User: What surface of this HIT domain-containing protein does the nanobody cover?

Target: MTDKKCPYCEFDEFDIIDKNDFGAILPEQNPLSKGHSVIIPLRHISSFFDVTEKERKSLSTLLELARNELKLRHHPEGFHIAFNDGHVFDGEENSHFHIHIIPRYKDQPLKLDKRWGIVTDNE

Starting nanobody: QVQLQESGGGLVQPGGSLRLSCAASGSISSLYNMGWYRQPPGKQREWVATIYRSGSTEYADSVKGRFAISRDNAKNTVYLQMNDLKPEDTAVYYCNATRRGKHSWGQGTQVTVSS

The predicted pose of the binder on its target:
């Protein structure tokens, strides 16, 4: 790997919610809502479209498990599930691919921003 | 598949303490995230606390600072130390073990906090 430390390549530094042979569910360090989590491939890849078929199936399974766990723990109304592919905001940094799952709660509206690929043009 | 048995519940006055134990039938050391959930009367089961395989802990907001989860892997046992108990803590408490998205549950132990 490079000299830059990828926050997801050494996930001993994270509380692991769950993992399988090809991916993991980790808590988001700067959560937008209670229970905001990320799903990652264990291999450092920068695009969803570079995952193998086994990795894609693993990520899908983990996403389902993350959703079920969050429903059990927090009883959200629903979820924003999103990922960025490629250099959406920054032209620097390795970008270990990660899928966000962001629980939504009835009385806690979320104002999404450019990080999640949803942009409102107010100007 | 792990079997779980809770103990340590009972009747306690507000402000009191209880320590719940959860004995596991198999090794829980590096394989399982362990946790406690509770079901108050007439309400849904709610998450209380988790201790991850790493040893890190996480708590529901309603119990932070009052409850402490710990594990003793040599004894295959998980504990929930409950301090400064309040009537709102009255519930059936369930031990939980999770691996690869599969949840194993104990049968529950009743905690009643009443003056």
């Amino acid at each position: 790997m490079t000299d830059k430390k990828c926050p997801y390549c050494e996930f001993d530094e994270f509380d692991i919610i769950d993992k399988n042979d090809f991916g993991a569910i980790l808590p988001e360090q700067n959560p937008l809502s209670k229970g905001h989590s990320v799903i990652i491939p264990l291999r450092h890849i920068s695009s969803f479209f570079d995952v193998t078929e086994k990795e894609r199936k693993s990520l899908s399974t983990l996403l389902e498990l993350a959703r079920n766990e969050l429903k059990l723990r927090h009883h959200p109304e629903g979820f924003h599930i999103a990922f960025n592919d490629g250099h959406v905001f920054d032209g620097e940094e390795n970008s270990h691919f990660h899928i966000h799952i962001i629980p939504r709660y009835k009385d806690q509206p979320l104002k999404l921003d450019k990080r999640w690929g949803i942009v409102t043009d107010n100007e | 598949q792990v079997q779980l048995q809770e103990s340590g519940g009972g009747l306690v006055q507000p402000g009191g303490s209880l320590r719940l134990s959860c004995a596991a039938s198999g090794s829980i050391s590096s394989l399982y995230n362990m946790g406690w959930y509770r079901q108050p009367p007439g309400k849904q089961r709610e998450w209380v606390a988790t201790i991850y395989r790493s040893g890190s802990t996480e708590y529901a907001d309603s119990v932070k600072g009052r409850f402490a989860i710990s594990r003793d892997n040599a004894k295959n046992t998980v504990y929930l130390q409950m301090n400064d108990l309040k009537p709102e803590d009255t519930a059936v408490y369930y031990c939980n073990a999770t691996r690869r998205g599969k949840h194993s549950w104990g049968q529950g132990t009743q905690v009643t906090v009443s003056s």

Expert: It covers the target's strand and flanking loops from Asp15 to Asp21, plus a helical patch around Glu69, Leu72 and Arg73. Numbering is sequential along each chain, with no antibody scheme. All structures and binding outcomes here are computed, not measured.

User: The starting nanobody is our reference. Its Ser56 hydrogen-bonds to target Asp15, and its Gly101 backbone to target Asp18. How does a mutant with threonine in place of Ser56 and glutamate in place of Gly101 fare?

Expert: It is predicted to fare worse. No reliable pose emerges, so contacts cannot show which mutation is responsible.

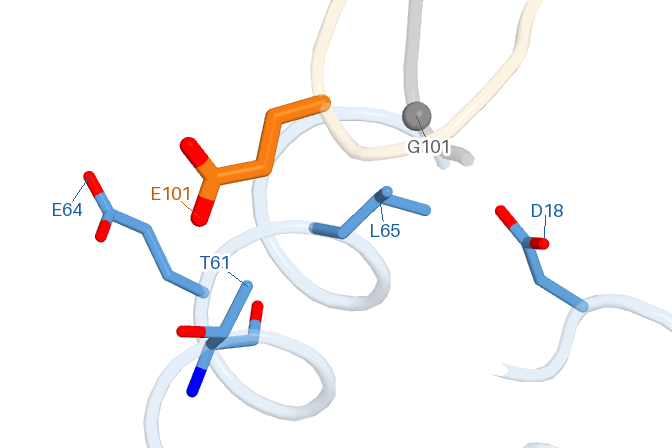
Glutamate in place of Gly101 near target Asp18 and Leu65, with the old residue gray, the new orange and the target's blue. Here and below, any dashes link polar atoms that lie close in one sampled model; the text follows the consensus of the predictions, so the two can differ.

User: Binder Tyr52 rests against target Asp15 and Ile17 and hydrogen-bonds to Arg73, which binder Glu58 salt-bridges. Are serine in place of Tyr52 and lysine in place of Glu58 expected to enhance or reduce affinity?

Expert: They are expected to reduce it. The pose is uncertain, but losing the ring and bringing positive charge near target Arg73 could both hurt.

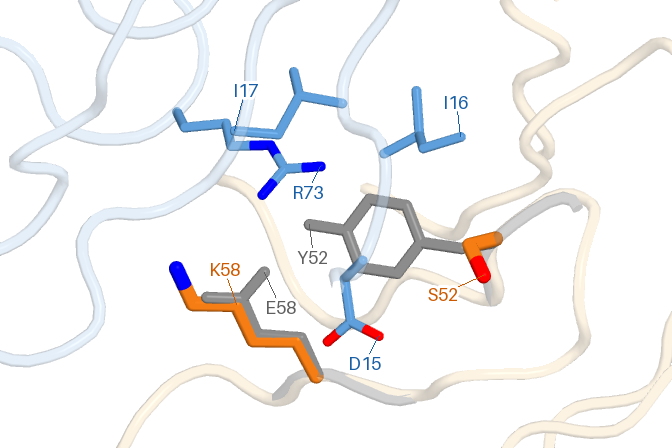
Serine in place of Tyr52 and lysine in place of Glu58, overlaid on the reference pose near target Asp15 and Arg73.

User: Any binding benefit from asparagine in place of Thr98, which lacks a steady contact, with glutamate in place of Gly101, whose backbone bonds to target Asp18?

Expert: Yes, a large predicted benefit, making this the reference. In CDR3, Asn98 hydrogen-bonds to target Ile17's backbone, while Glu101 keeps the Asp18 bond, adds one to Asn20 and lies against Leu65. Binder Tyr32 also gains packing. Since the same glutamate appears in the weaker first mutant, the gain may depend on Asn98 or on retaining Ser56.

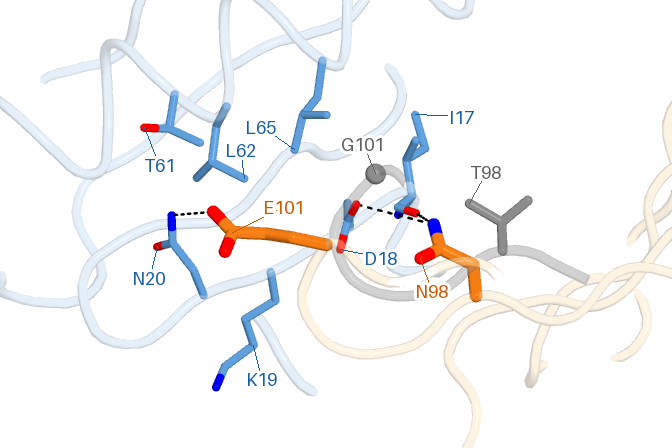
Asparagine in place of Thr98 and glutamate in place of Gly101, with target Ile17, Asp18, Asn20 and Leu65.

User: Binder Tyr32 now covers target Ile16, Asp18 and Lys19, and Ser56 bonds to target Asp15. I only have budget for improvements. Does aspartate in place of Tyr32 with arginine in place of Ser56 qualify?

Expert: It doesn't; predicted binding is about flat, so the reference stays. Arg56 salt-bridges target Asp15, but Asp32 touches only target Ile16. Gain and loss may cancel.

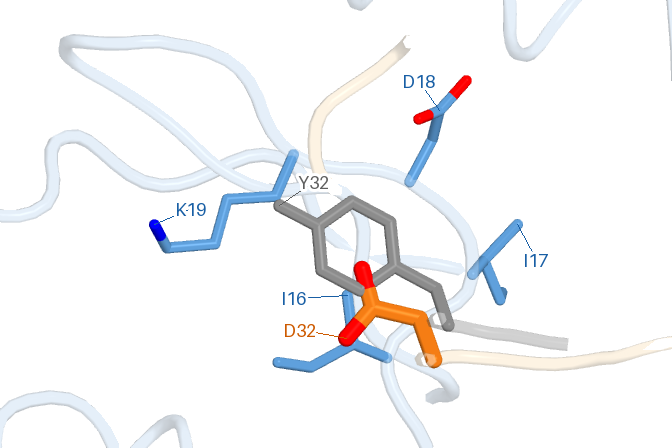
Aspartate in place of Tyr32, with target Ile16 through Lys19.

User: Assume leucine in place of that same Tyr32, and glutamine in place of Arg100, which salt-bridges target Asp21. Is binding predicted to drop?

Expert: No, it's predicted to rise, and this mutant becomes the reference. Leu32 keeps tyrosine's partners, while Gln100 hydrogen-bonds to target Asp21 and nestles against Lys19 and Asn20. A neutral side chain may sit more comfortably beside that lysine, though neither mutation is isolated.

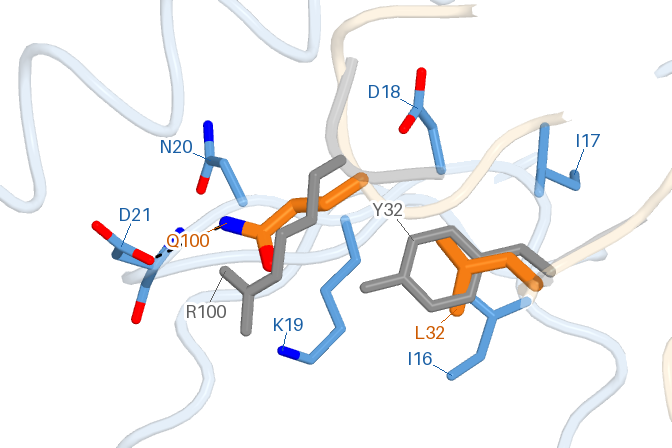
Leucine in place of Tyr32 and glutamine in place of Arg100, with target Ile16 through Asp21.

User: Binder Tyr52 lies across target Asp15, Ile16 and Ile17, and Asn98 bonds to target Ile17 and Asp18. What would you expect from histidine in place of Tyr52 and glycine in place of Asn98?

Expert: Expect much weaker binding, with no dependable pose. Glycine cannot supply asparagine's side-chain bonds, and histidine probably covers less surface.

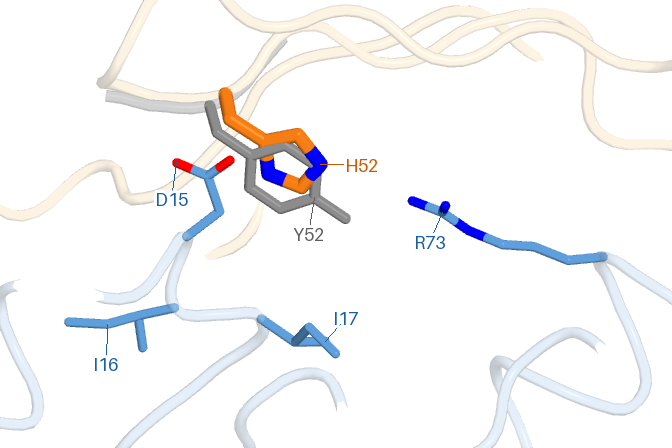
Histidine in place of Tyr52, with target Asp15, Ile16, Ile17 and Arg73.

User: Binder Asn33 hydrogen-bonds to the backbone of target Ile16 and Ile17, and Thr50 to target Arg73. How do serine in place of Asn33 and methionine in place of Thr50 fare?

Expert: Worse, by prediction. Ser33 has no stable contact, perhaps being too short, and Met50 touches target Arg73 without the hydrogen bond.

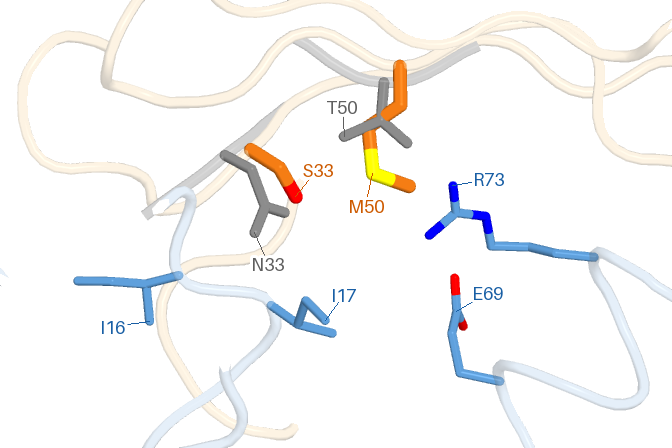
Serine in place of Asn33 and methionine in place of Thr50, with target Ile16, Ile17 and Arg73.

User: In CDR2, Tyr52 and Ser56 both contact target Asp15. Would lysine in place of Tyr52 and glutamate in place of Ser56 enhance or reduce affinity?

Expert: They are expected to reduce it sharply. The pose is unresolved; plausibly the ring's packing is missed and glutamate repels target Asp15.

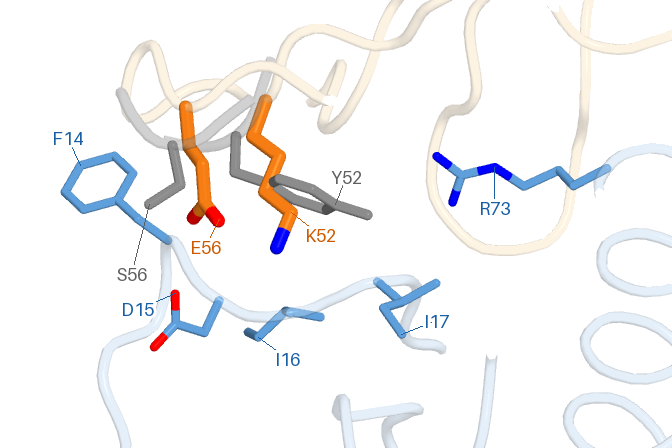
Lysine in place of Tyr52 and glutamate in place of Ser56, with target Phe14 through Ile17.

User: In CDR1, Leu32 leans on the target strand and Asn33 bonds to its backbone. Any benefit from tyrosine in place of Leu32 and aspartate in place of Asn33?

Expert: None. The pair is a large predicted liability, with no trustworthy pose. Tyr32 works in an earlier reference, so suspicion falls on Asp33, which lacks asparagine's hydrogen-bond donor.

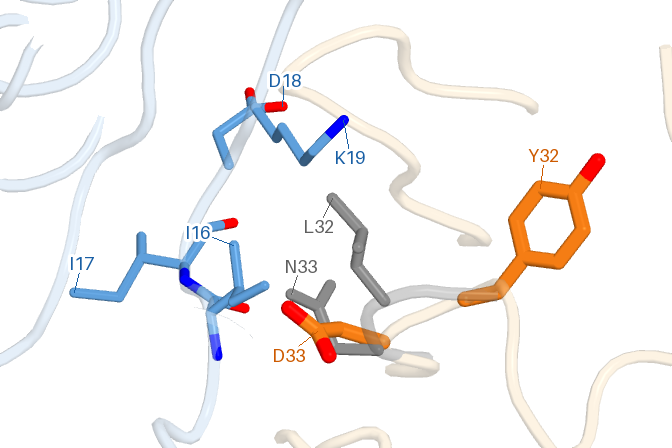
Tyrosine in place of Leu32 and aspartate in place of Asn33, overlaid on the reference pose near target Ile16 through Lys19.

User: Binder Ser54 and Ser56 both hydrogen-bond to target Asp15. Does tyrosine in place of each qualify for my budget?

Expert: It doesn't; predicted binding falls steeply. In a different pose, Tyr54 meets target Ile16 and Lys19, and Tyr56 meets target Phe14, Asp15, Ile17 and Pro27. Together the rings may be too bulky for the original arrangement.

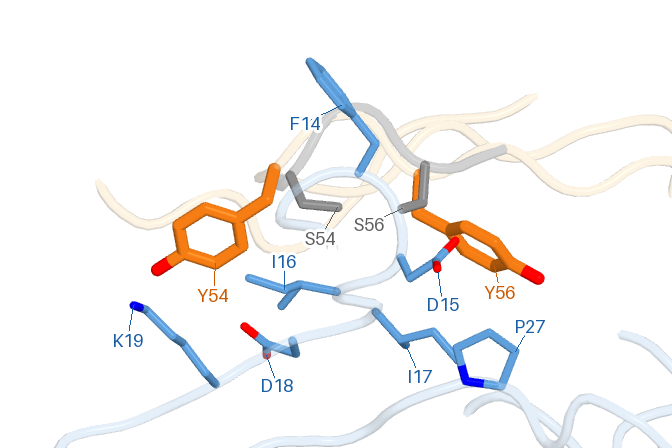
Tyrosine in place of Ser54 and Ser56 near target Phe14 through Lys19, with the reference overlaid on the mutant's pose.

User: Assume methionine in place of Leu32 and leucine in place of Gln100, residues that together span target Ile16 to Asp21. Is binding predicted to drop?

Expert: Yes, it's predicted to drop greatly. The pose shifts, Met32 has no steady partner, and Leu100 only grazes target Asp18 and Lys19. Losing the bond to target Asp21 may contribute.

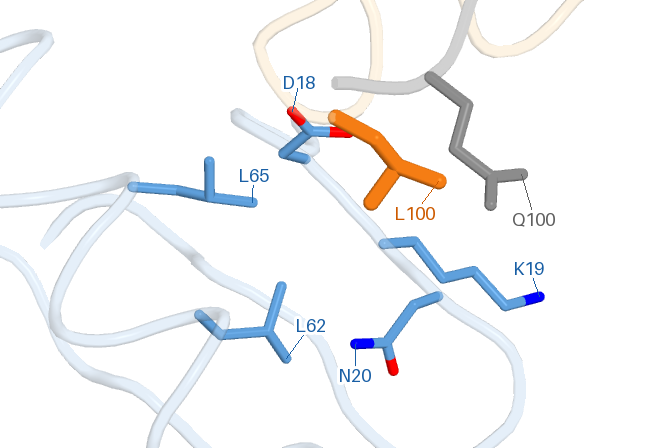
Leucine in place of Gln100 near target Asp18 and Lys19, with the reference overlaid on the mutant's pose.

User: What would you expect from asparagine in place of Thr50, which bonds to target Arg73, and phenylalanine in place of Tyr52, which covers target Asp15 through Ile17?

Expert: Expect weaker binding, likely. The binder shifts, Asn50 makes no lasting contact, and Phe52 retains only target Ile16. Tyrosine's hydroxyl may matter, but so may threonine's lost bond.

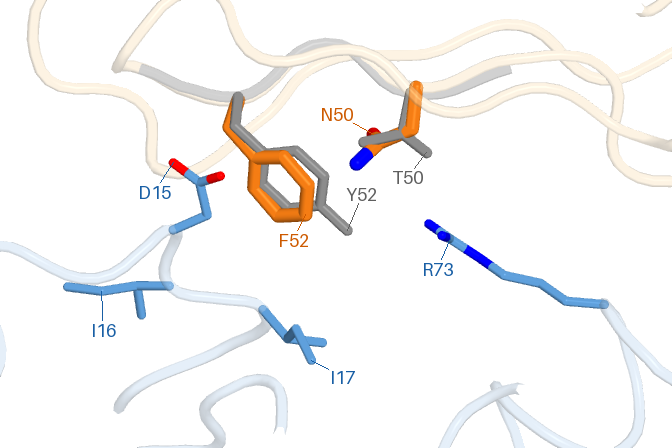
Asparagine in place of Thr50 and phenylalanine in place of Tyr52, with target Ile16 and Arg73.

User: Binder Arg53 brushes target Asp15, to which binder Ser54 bonds. How do histidine in place of Arg53 and arginine in place of Ser54 fare?

Expert: About equally in the predictions, so the reference stands. His53 has no steady contact, while Arg54 salt-bridges target Glu13, touches Phe14 and bonds to the Asp12 and Glu13 backbone. These may merely replace the bond to target Asp15.

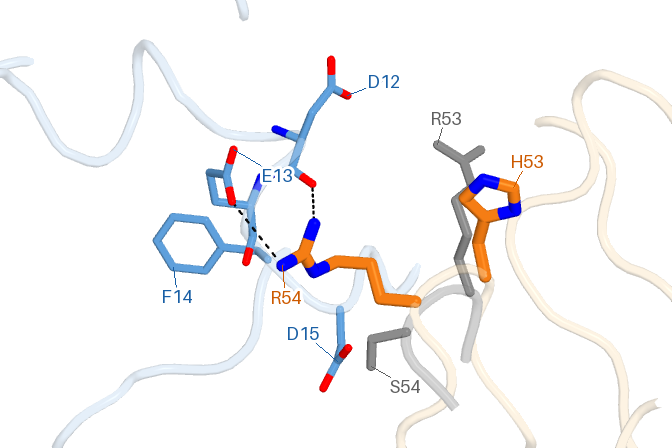
Histidine in place of Arg53 and arginine in place of Ser54, with target Asp12 through Asp15.

User: Binder Leu32 and Tyr52 both press on target Ile16 and its neighbors. Are valine in place of Leu32 and tryptophan in place of Tyr52 affinity-enhancing or affinity-reducing?

Expert: They are expected to be reducing. The binder docks differently, with Val32 disengaged and Trp52 on target Asp18. Valine may be too short, or tryptophan too large.

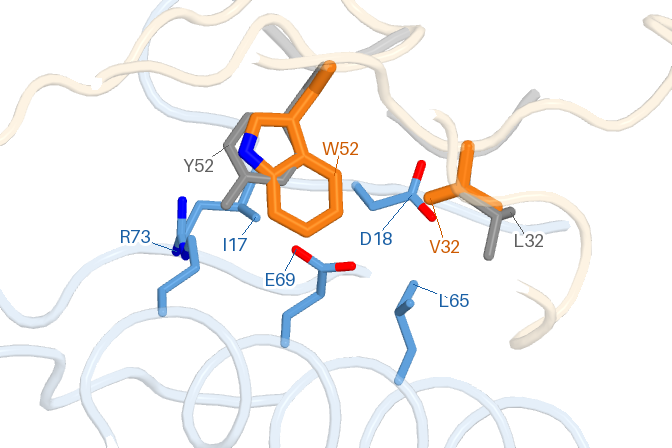
Valine in place of Leu32 and tryptophan in place of Tyr52 near target Ile17 and Asp18, with the reference overlaid on the mutant's pose.

User: Any benefit from phenylalanine in place of Leu32 and isoleucine in place of Glu101? Both old residues contact target Asp18 and Lys19, and the glutamate also reaches Asn20 and Leu65.

Expert: None; it's a predicted liability. Phe32 keeps target Ile16 and Lys19, and Ile101 only target Asn20. The lost contacts seem to outweigh those gained by binder Trp47 and Ser54.

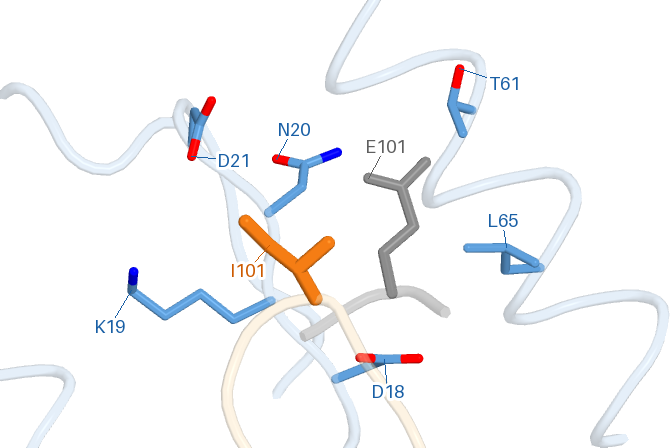
Isoleucine in place of Glu101, with target Asp18, Asn20 and Leu65.

User: Binder Thr50 holds target Arg73, and Glu101 the target strand. Does arginine in place of Thr50 with aspartate in place of Glu101 qualify for my budget?

Expert: It doesn't; computed binding goes far down. In another pose, Arg50 salt-bridges target Glu13, while Asp101 touches target Ile17 and Pro27, close to the like-charged Asp15. Repulsion between Arg50 and target Arg73 may disfavor the original pose.

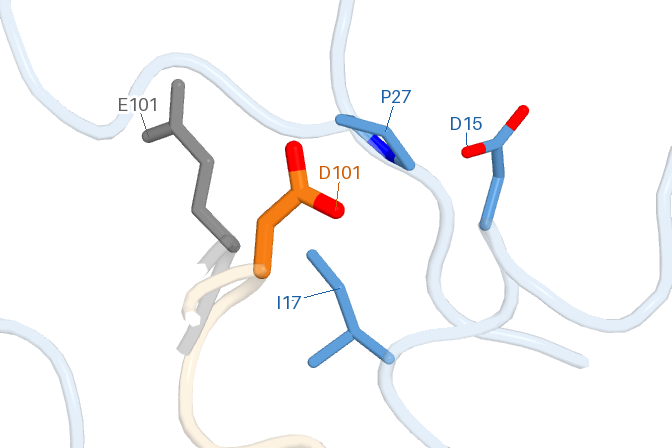
Aspartate in place of Glu101 near target Asp15, Ile17 and Pro27, with the reference overlaid on the mutant's pose.

User: Which design is best overall?

Expert: The one with leucine in place of Tyr32, asparagine in place of Thr98, glutamine in place of Arg100 and glutamate in place of Gly101. It is predicted to bind far better than the start, with a confidently modelled interface.

Sequence: QVQLQESGGGLVQPGGSLRLSCAASGSISSLLNMGWYRQPPGKQREWVATIYRSGSTEYADSVKGRFAISRDNAKNTVYLQMNDLKPEDTAVYYCNANRQEKHSWGQGTQVTVSS

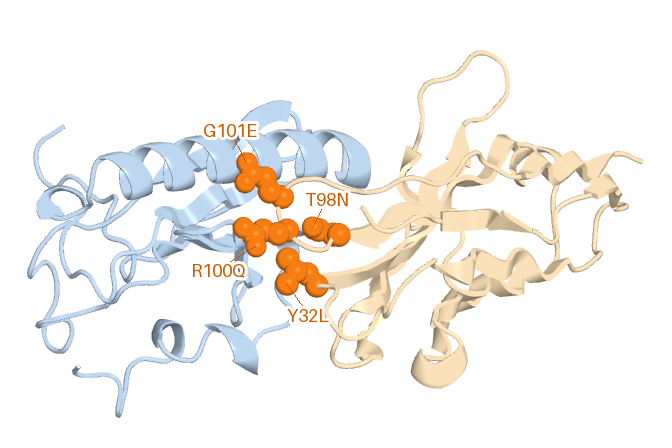
The final complex, with the target pale blue, the binder pale orange and the mutated side chains as orange spheres.

User: What does this target want from a binder?

Expert: The predictions favor neutral amides at binder positions 33, 98 and 100, hydrogen-bonding along target Ile16 to Asp21, with packing from binder Leu32, Tyr52 and Glu101. Binder Thr50 and Glu58 hold target Arg73, while framework Tyr37 and Trp47 cover the helix and Asp61 pairs with target Lys34. Serines at binder positions 54 and 56 suit target Asp15, though arginine appears tolerated at either.

Because the mutations come in pairs, individual preferences remain inferences. Still, the predictions argue against replacing binder Asn33, Thr50 or Tyr52, putting rings at both 54 and 56, making 100 or 101 hydrophobic, or placing like charges beside target Asp15 or Arg73.